# Nanobody designs against the S1 domain of polyribonucleotide nucleotidyltransferase

The target was the S1 motif domain of polyribonucleotide nucleotidyltransferase from Magnetococcus marinus. S1 domains are small β-barrels that commonly bind RNA.

Target sequence: GQVYEGKVVRITDFGAFVNILPNKDGLVHISQLANRRVQNVTDVVKEGDVVTVKVLDVDRQGRVKLTMK

Starting nanobody: QVQLQESGGGLVQAGGSLRLSCAASGGTSGIDPMAWFRQAPGKAREFAAGILWRSGSTDYEDSVKGRFTISRDNAKNTMYLQMNSLKPEDTAVYYCAALVYSGSGSSSADDYTTYWGKGTQVTVSS

The site lay across the target's strands and adjoining loops. It combined hydrophobic side chains (F14, F17, L27) with basic ones (R10, R37, R63, K65) and acidic ones (D13, D25, D59). Residues are numbered sequentially along each chain, without an antibody numbering scheme.

All structures and effects on binding described here were computed, and none was measured. Each design was compared with the current lead, initially the starting nanobody.

## 1. A109P

A109P scored below the starting nanobody. In CDR3, A109 had rested against target R10, F17 and D25, with backbone hydrogen bonds to R10 and D25. Proline lacks an amide hydrogen and restricts the backbone, which may have disturbed this arrangement, but the variant could not be placed reliably.

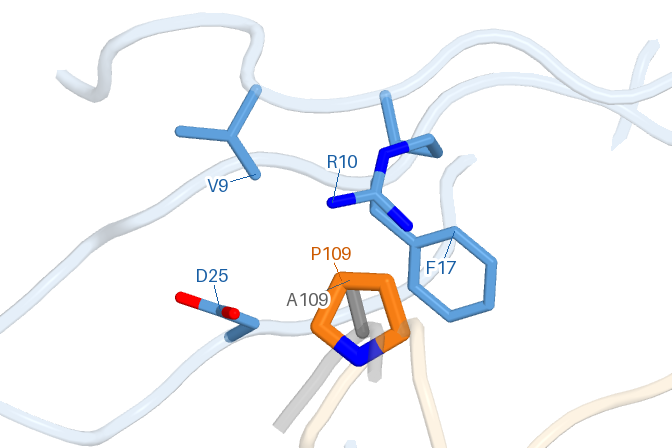
A109P near target V9, R10, F17 and D25, with the old side chain gray, the new one orange and target residues blue. The close-ups each come from a single predicted structure, whose polar contacts are dashed; the text goes by what most predictions agree on, which may be fewer bonds.

## 2. D110S

With D110S, the design scored about level with the current lead. This CDR3 residue only grazed target R10, whether as aspartate or serine, so its charge seemed to matter little in this background. The replacement was not kept.

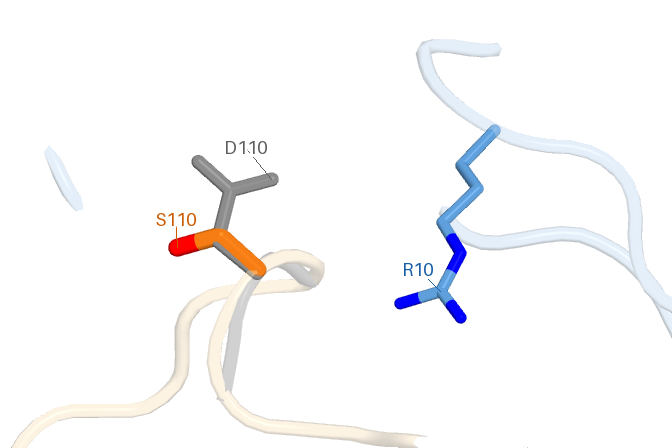
D110S beside target R10.

## 3. R54D + L99Y + Y101F

R54D + L99Y + Y101F fell far below the current lead. R54 in CDR2 had lain against target D59, and an aspartate there would face its own charge. In CDR3, L99 had touched target F14, while Y101 met target R63 and hydrogen-bonded to the Q61 backbone. Repulsion, crowding and the missing hydroxyl were all plausible costs, but no dependable complex emerged.

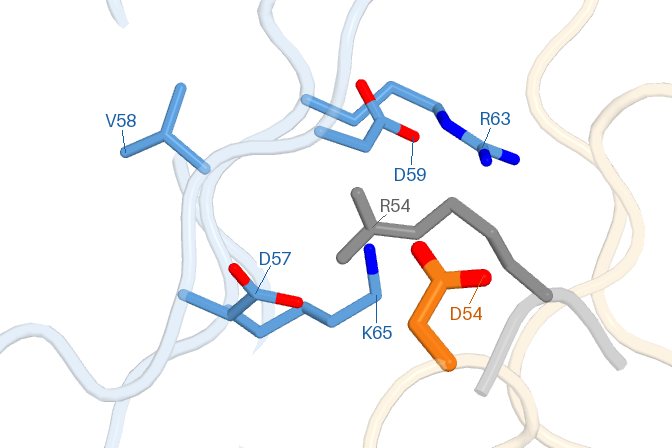
R54D near target D57, D59, R63 and K65.

## 4. S107R + S108P + Y112R

The CDR3 combination S107R + S108P + Y112R scored below the current lead. S107 had hydrogen-bonded to the target D25 backbone, which left S108 at the fringe of that residue. Y112 had lain against target F17 and R63, so arginine would trade an aromatic ring for a positive charge near another. The binding mode was uncertain, and no single replacement could be blamed.

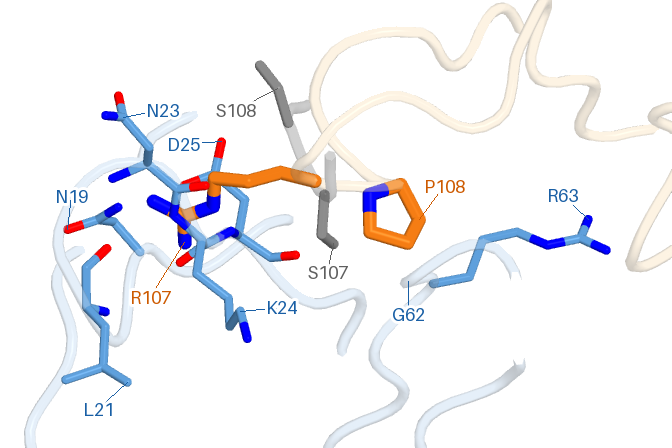
S107R and S108P near target K24, D25 and R63, with the variant laid onto the earlier design's pose.

## 5. D32L + A98T + S108R

D32L + A98T + S108R landed far below the current lead, with no reliable placement. Leucine removed the carboxylate through which D32, in CDR1, had formed a salt bridge with target K65. In CDR3, A98 and S108 had only brushed target F14 and D25, respectively. The old contacts did not establish which replacement was costly.

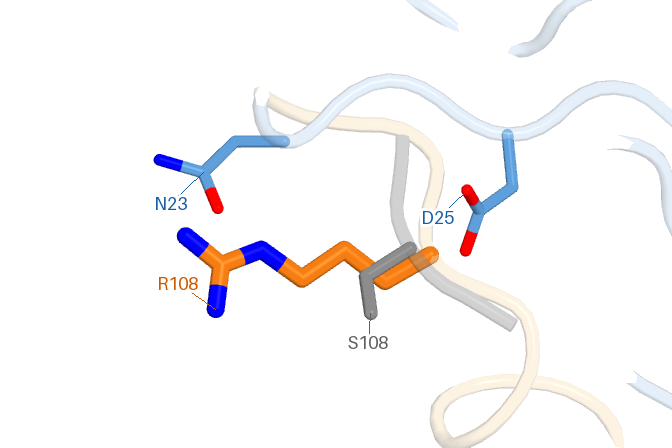
S108R beside target N23 and D25.

## 6. D32Y + S107Y + A109P

D32Y + S107Y + A109P scored far above the starting nanobody and became the current lead. Binder Y32 gave up the salt bridge to target K65 and settled against L27 and R63. Binder Y107 exchanged the serine's hydrogen bonds to target D25 for contact with Q61 and R63. Binder P109 lost the backbone bond to target D25, kept the one to R10 and extended its packing to V9.

Elsewhere, binder D59 picked up the salt bridge to target K65, and binder L99 reached target T12 and F17. Binder G30 and Y101 lost contacts with target R63, as did binder F37 with target D13.

Aromatic rings suit both leucine and the flat guanidinium group of arginine, which may explain the predicted gain. The credit belonged to the combination, however, since A109P alone had lowered the score.

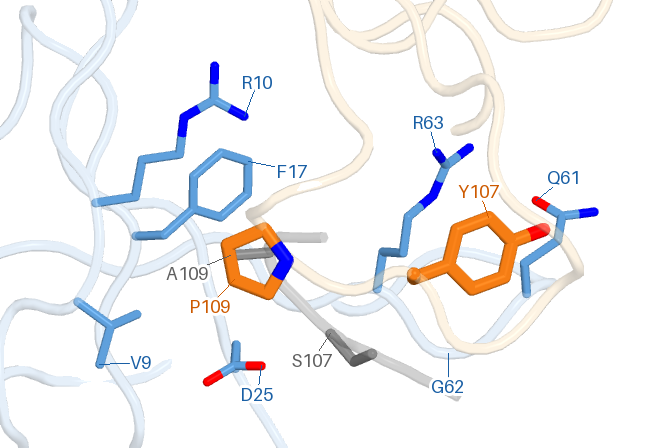
A109P and S107Y with target V9, R10, F17, D25, Q61 and R63.

## 7. T114E

T114E dropped the design far below the new lead. T114, near the end of CDR3, had rested on target F14. Glutamate brought a longer, charged side chain to an aromatic surface next to target D13. That mismatch was a plausible cause, although the complex was too uncertain to show it.

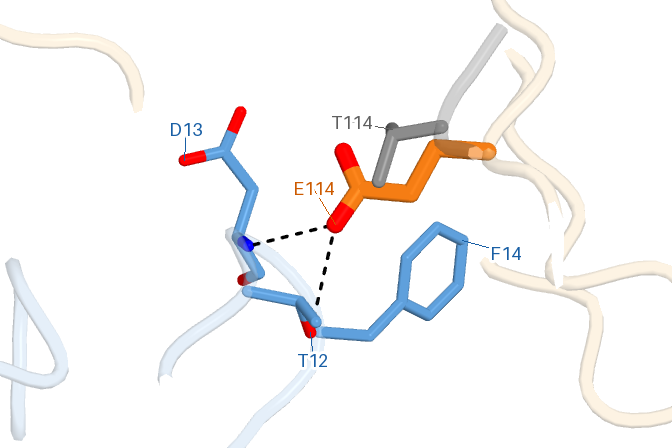
T114E near target T12, D13 and F14.

## 8. S57N + D59E + Y112H

S57N + D59E + Y112H also scored far below the current lead. In CDR2, S57 had hydrogen-bonded to target K65, while binder D59 bonded to target S31 and Q32 and paired with K65. Binder Y112 had contacted target F17 and hydrogen-bonded to R63. These fairly conservative replacements all altered side-chain reach, perhaps enough to upset the bonds, but no trustworthy structure resulted.

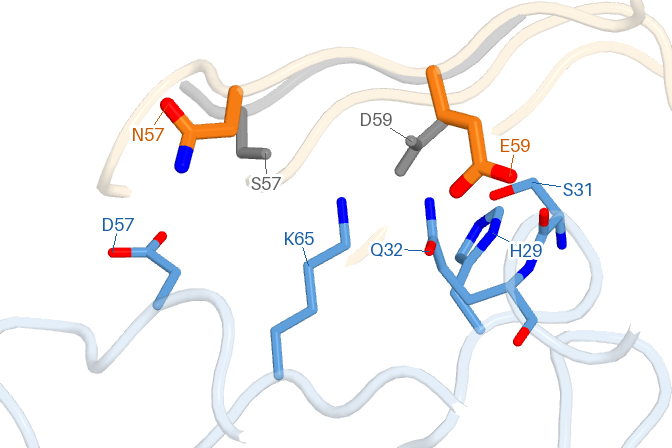
D59E and S57N near target H29, S31, Q32 and K65, with the variant laid onto the earlier design's pose.

## 9. A97I

A97I alone put the design far below the current lead. A97, at the base of CDR3, was among the binder residues surrounding target F14. Isoleucine kept the hydrophobic character but added branched bulk. The variant had no convincing placement, and the likeliest inference was that there was too little room.

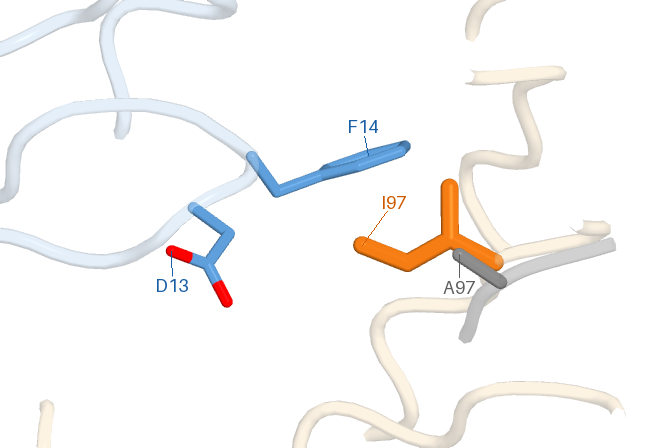
A97I beside target D13 and F14.

## 10. R54T + A97N + L99T

The score for R54T + A97N + L99T was far below that of the current lead. Threonine removed the positive charge of binder R54 near target R63, which in principle should help. But A97 had touched target F14, and L99 had spanned target T12, F14 and F17. Making both more polar probably suited those rings poorly, though the predicted arrangement was unreliable.

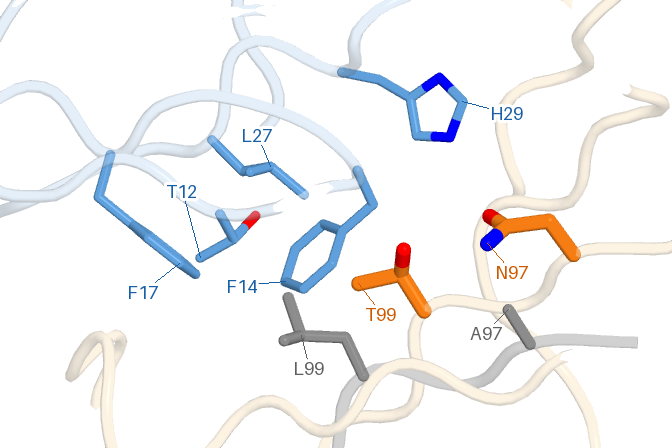
L99T and A97N near target T12, F14, F17 and L27.

## 11. R54H + D59H + P109W

R54H + D59H + P109W came in far below the current lead and could not be positioned with confidence. Binder R54 had been near target R63. Histidine at binder position 59 removed the negative charge that paired with target K65. Tryptophan needed much more space than P109 had occupied among target V9, R10, F17 and D25. Either of the last two changes could have been responsible.

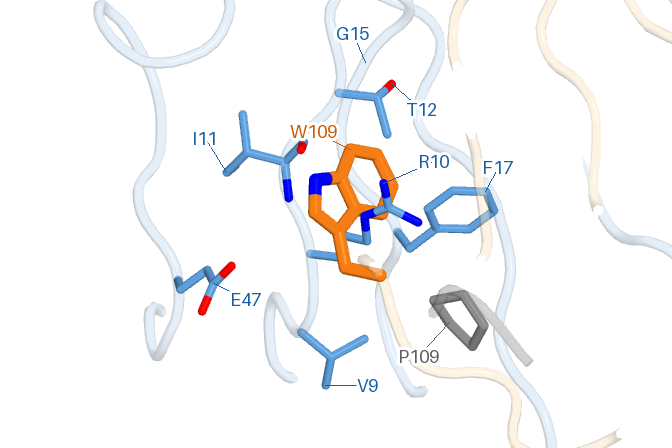
P109W near target V9, R10, T12 and F17, with the variant laid onto the earlier design's pose.

## 12. Y32D + Y107S + P109S

Y32D + Y107S + P109S scored far below the current lead. This was the starting sequence except for serine at 109, and the earlier contacts largely returned. Binder D32 paired with target K65, while binder S107 and S109 hydrogen-bonded to target D25.

The tyrosines' packing against target L27, Q61 and R63 disappeared. Binder D59 lost its salt bridge, and binder L99 lost target T12 and F17. Together, these changes suggested that the restored polar bonds were worth less than the packing they replaced.

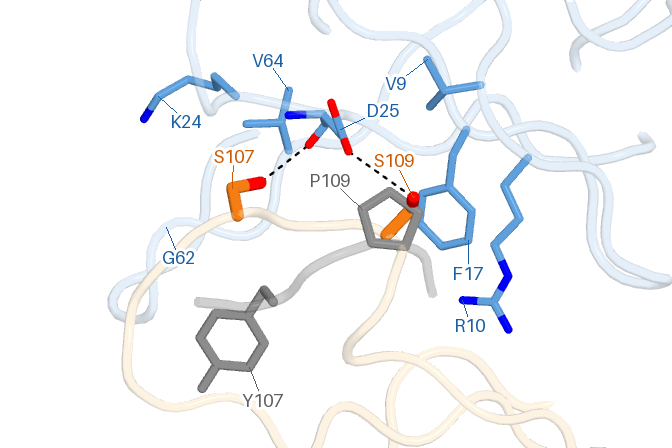
P109S and Y107S with target V9, R10, F17 and D25.

## 13. P33F + A98I + L99E

P33F + A98I + L99E left the design far below the current lead, without a well-defined complex. P33 in CDR1 had contacted target F14, and binder A98 had skimmed it. Both became bulkier, while glutamate placed a charge where L99 had met target F14 and F17. Crowding and charge burial were both possible explanations.

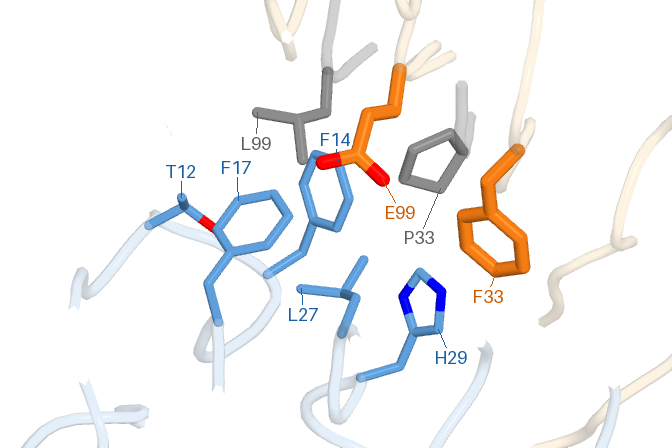
L99E and P33F near target T12, F14, F17 and L27.

## 14. D110S

This time D110S scored far below the current lead, although it had been neutral in the starting nanobody. Binder D110 still made only marginal contact with target R10, and the variant's placement was uncertain. The contacts did not explain the drop. A replacement tolerated in one background evidently needed retesting in another.

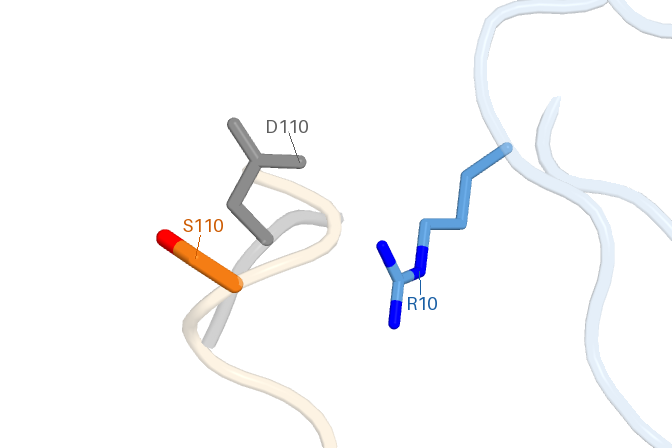
D110S next to target R10.

## 15. T114D

Introducing T114D sent the score far below the current lead, again with no dependable structure. Aspartate is shorter than glutamate, yet it fared similarly in place of the threonine against target F14. This pointed to negative charge near target D13, or loss of the threonine's fit, more than to length.

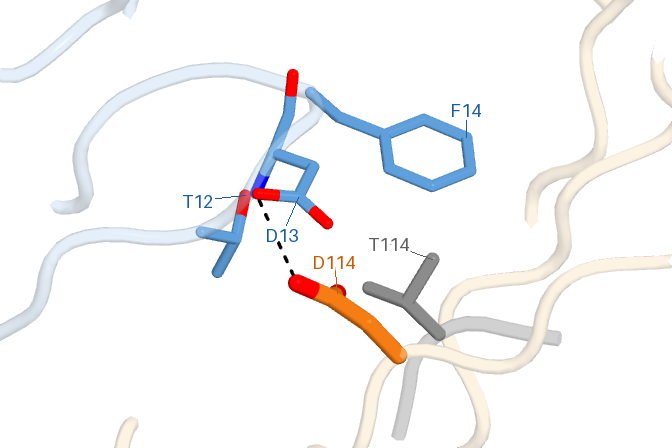
T114D near target T12, D13 and F14.

## 16. Y32F

Y32F scored above the current lead and took its place. The CDR1 ring remained against target L27 and R63, lacking only its hydroxyl. Nearby, the backbones of binder G30 and I31 gained hydrogen bonds to target R63, and binder P33 reached target L27. Hydrogen bonds from binder Y112 to target R63 and from binder W116 to target D13 were lost.

This single replacement showed that the hydroxyl was dispensable for predicted binding. Removing it may have let CDR1 settle more closely against the target.

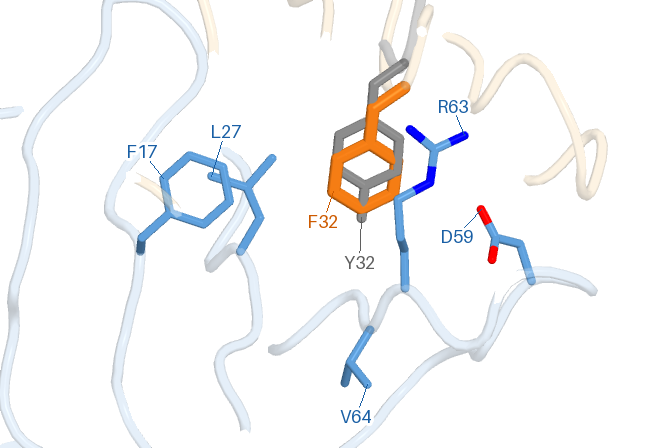
Y32F with target F17, L27 and R63.

## 17. P33Q + L52D + T114E

P33Q + L52D + T114E scored below the updated lead. Binder Q33 retained proline's contacts with target F14 and L27. In CDR2, D52 added a salt bridge to target K65, which leucine had simply touched. Binder E114 spread across target T12, D13 and F14 and hydrogen-bonded to the D13 backbone, but brought the two negative charges close.

The backbone bonds from binder G30 and I31 to target R63 also vanished, and binder F37 shifted from target F14 to D13. These costs may have outweighed the new salt bridge.

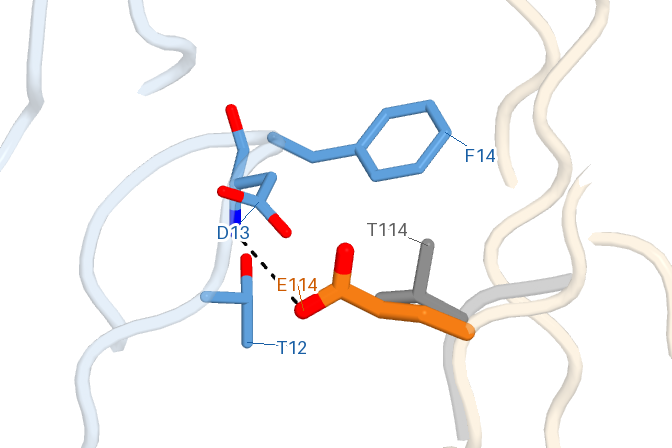
T114E in the triple variant, with target T12, D13 and F14.

## 18. T114E

On its own, T114E scored far below the current lead. The glutamate again extended beyond threonine's contact with target F14 to T12 and D13, bonding to the D13 backbone while approaching its charge. Binder R45 gained a salt bridge to target D13, but binder P33 lost target L27 and binder S55 lost target D59.

Additional contacts at position 114 therefore did not improve predicted binding, consistent with repulsion. The milder decline in design 17 suggested that P33Q, L52D or both had partly compensated.

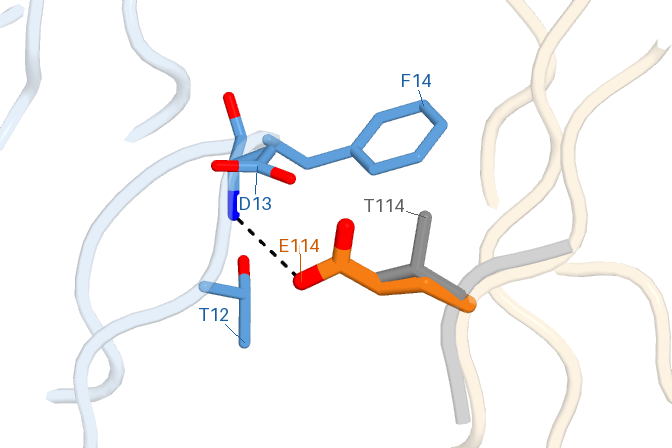
T114E alone, with target T12, D13 and F14.

## 19. P33Q + D110S + T114E

P33Q + D110S + T114E scored far below the current lead and gave no reliable complex. Binder P33 had contacted target F14 and L27, D110 had grazed target R10, and T114 had rested on target F14. D110S and T114E had each been costly alone in tyrosine-107 backgrounds, and adding P33Q did not rescue the pair.

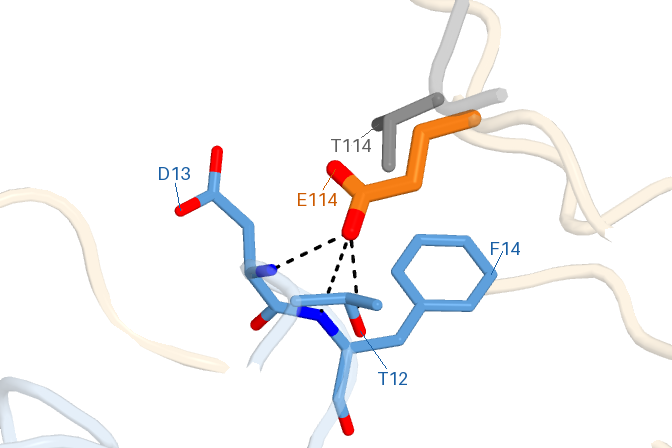
T114E near target T12, D13 and F14 in the variant also carrying P33Q and D110S.

## The resulting nanobody

Design 16 was the best overall. It carried D32F + S107Y + A109P, scored far above the starting nanobody and had a confidently predicted interface.

Final sequence: QVQLQESGGGLVQAGGSLRLSCAASGGTSGIFPMAWFRQAPGKAREFAAGILWRSGSTDYEDSVKGRFTISRDNAKNTMYLQMNSLKPEDTAVYYCAALVYSGSGSYSPDDYTTYWGKGTQVTVSS

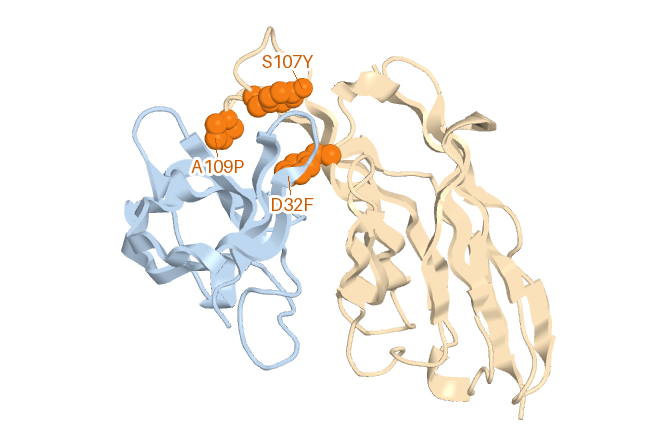
The final complex, with the target pale blue, the binder pale orange and side chains that differ from the start shown as orange spheres.

## What this target wants from a binder

The predictions favored close, mostly nonpolar packing around target F14, supplied by binder P33, A35, F37, A97, L99 and T114. Alanine was preferred to isoleucine at 97, and threonine to either acidic residue at 114. Binder L99, P109 and Y112 covered target F17, although changes at 99 and 112 were only tested in combinations.

Around target R63, the predictions favored aromatic rings: phenylalanine at binder position 32, which also met target L27, and tyrosine at 107. Proline at 109 was favored only together with the replacements at 32 and 107.

Polar contacts completed the modelled interface. Binder S57 and D59 engaged target K65, binder D59 also bonded to target S31 and Q32, and framework E46 paired with target R37. Binder backbone groups held target R10 and R63.

The predictions argued against added bulk or charge around target F14, especially an acid near target D13. They also argued against replacing binder D110 with serine in the improved background, however slight its contact appeared.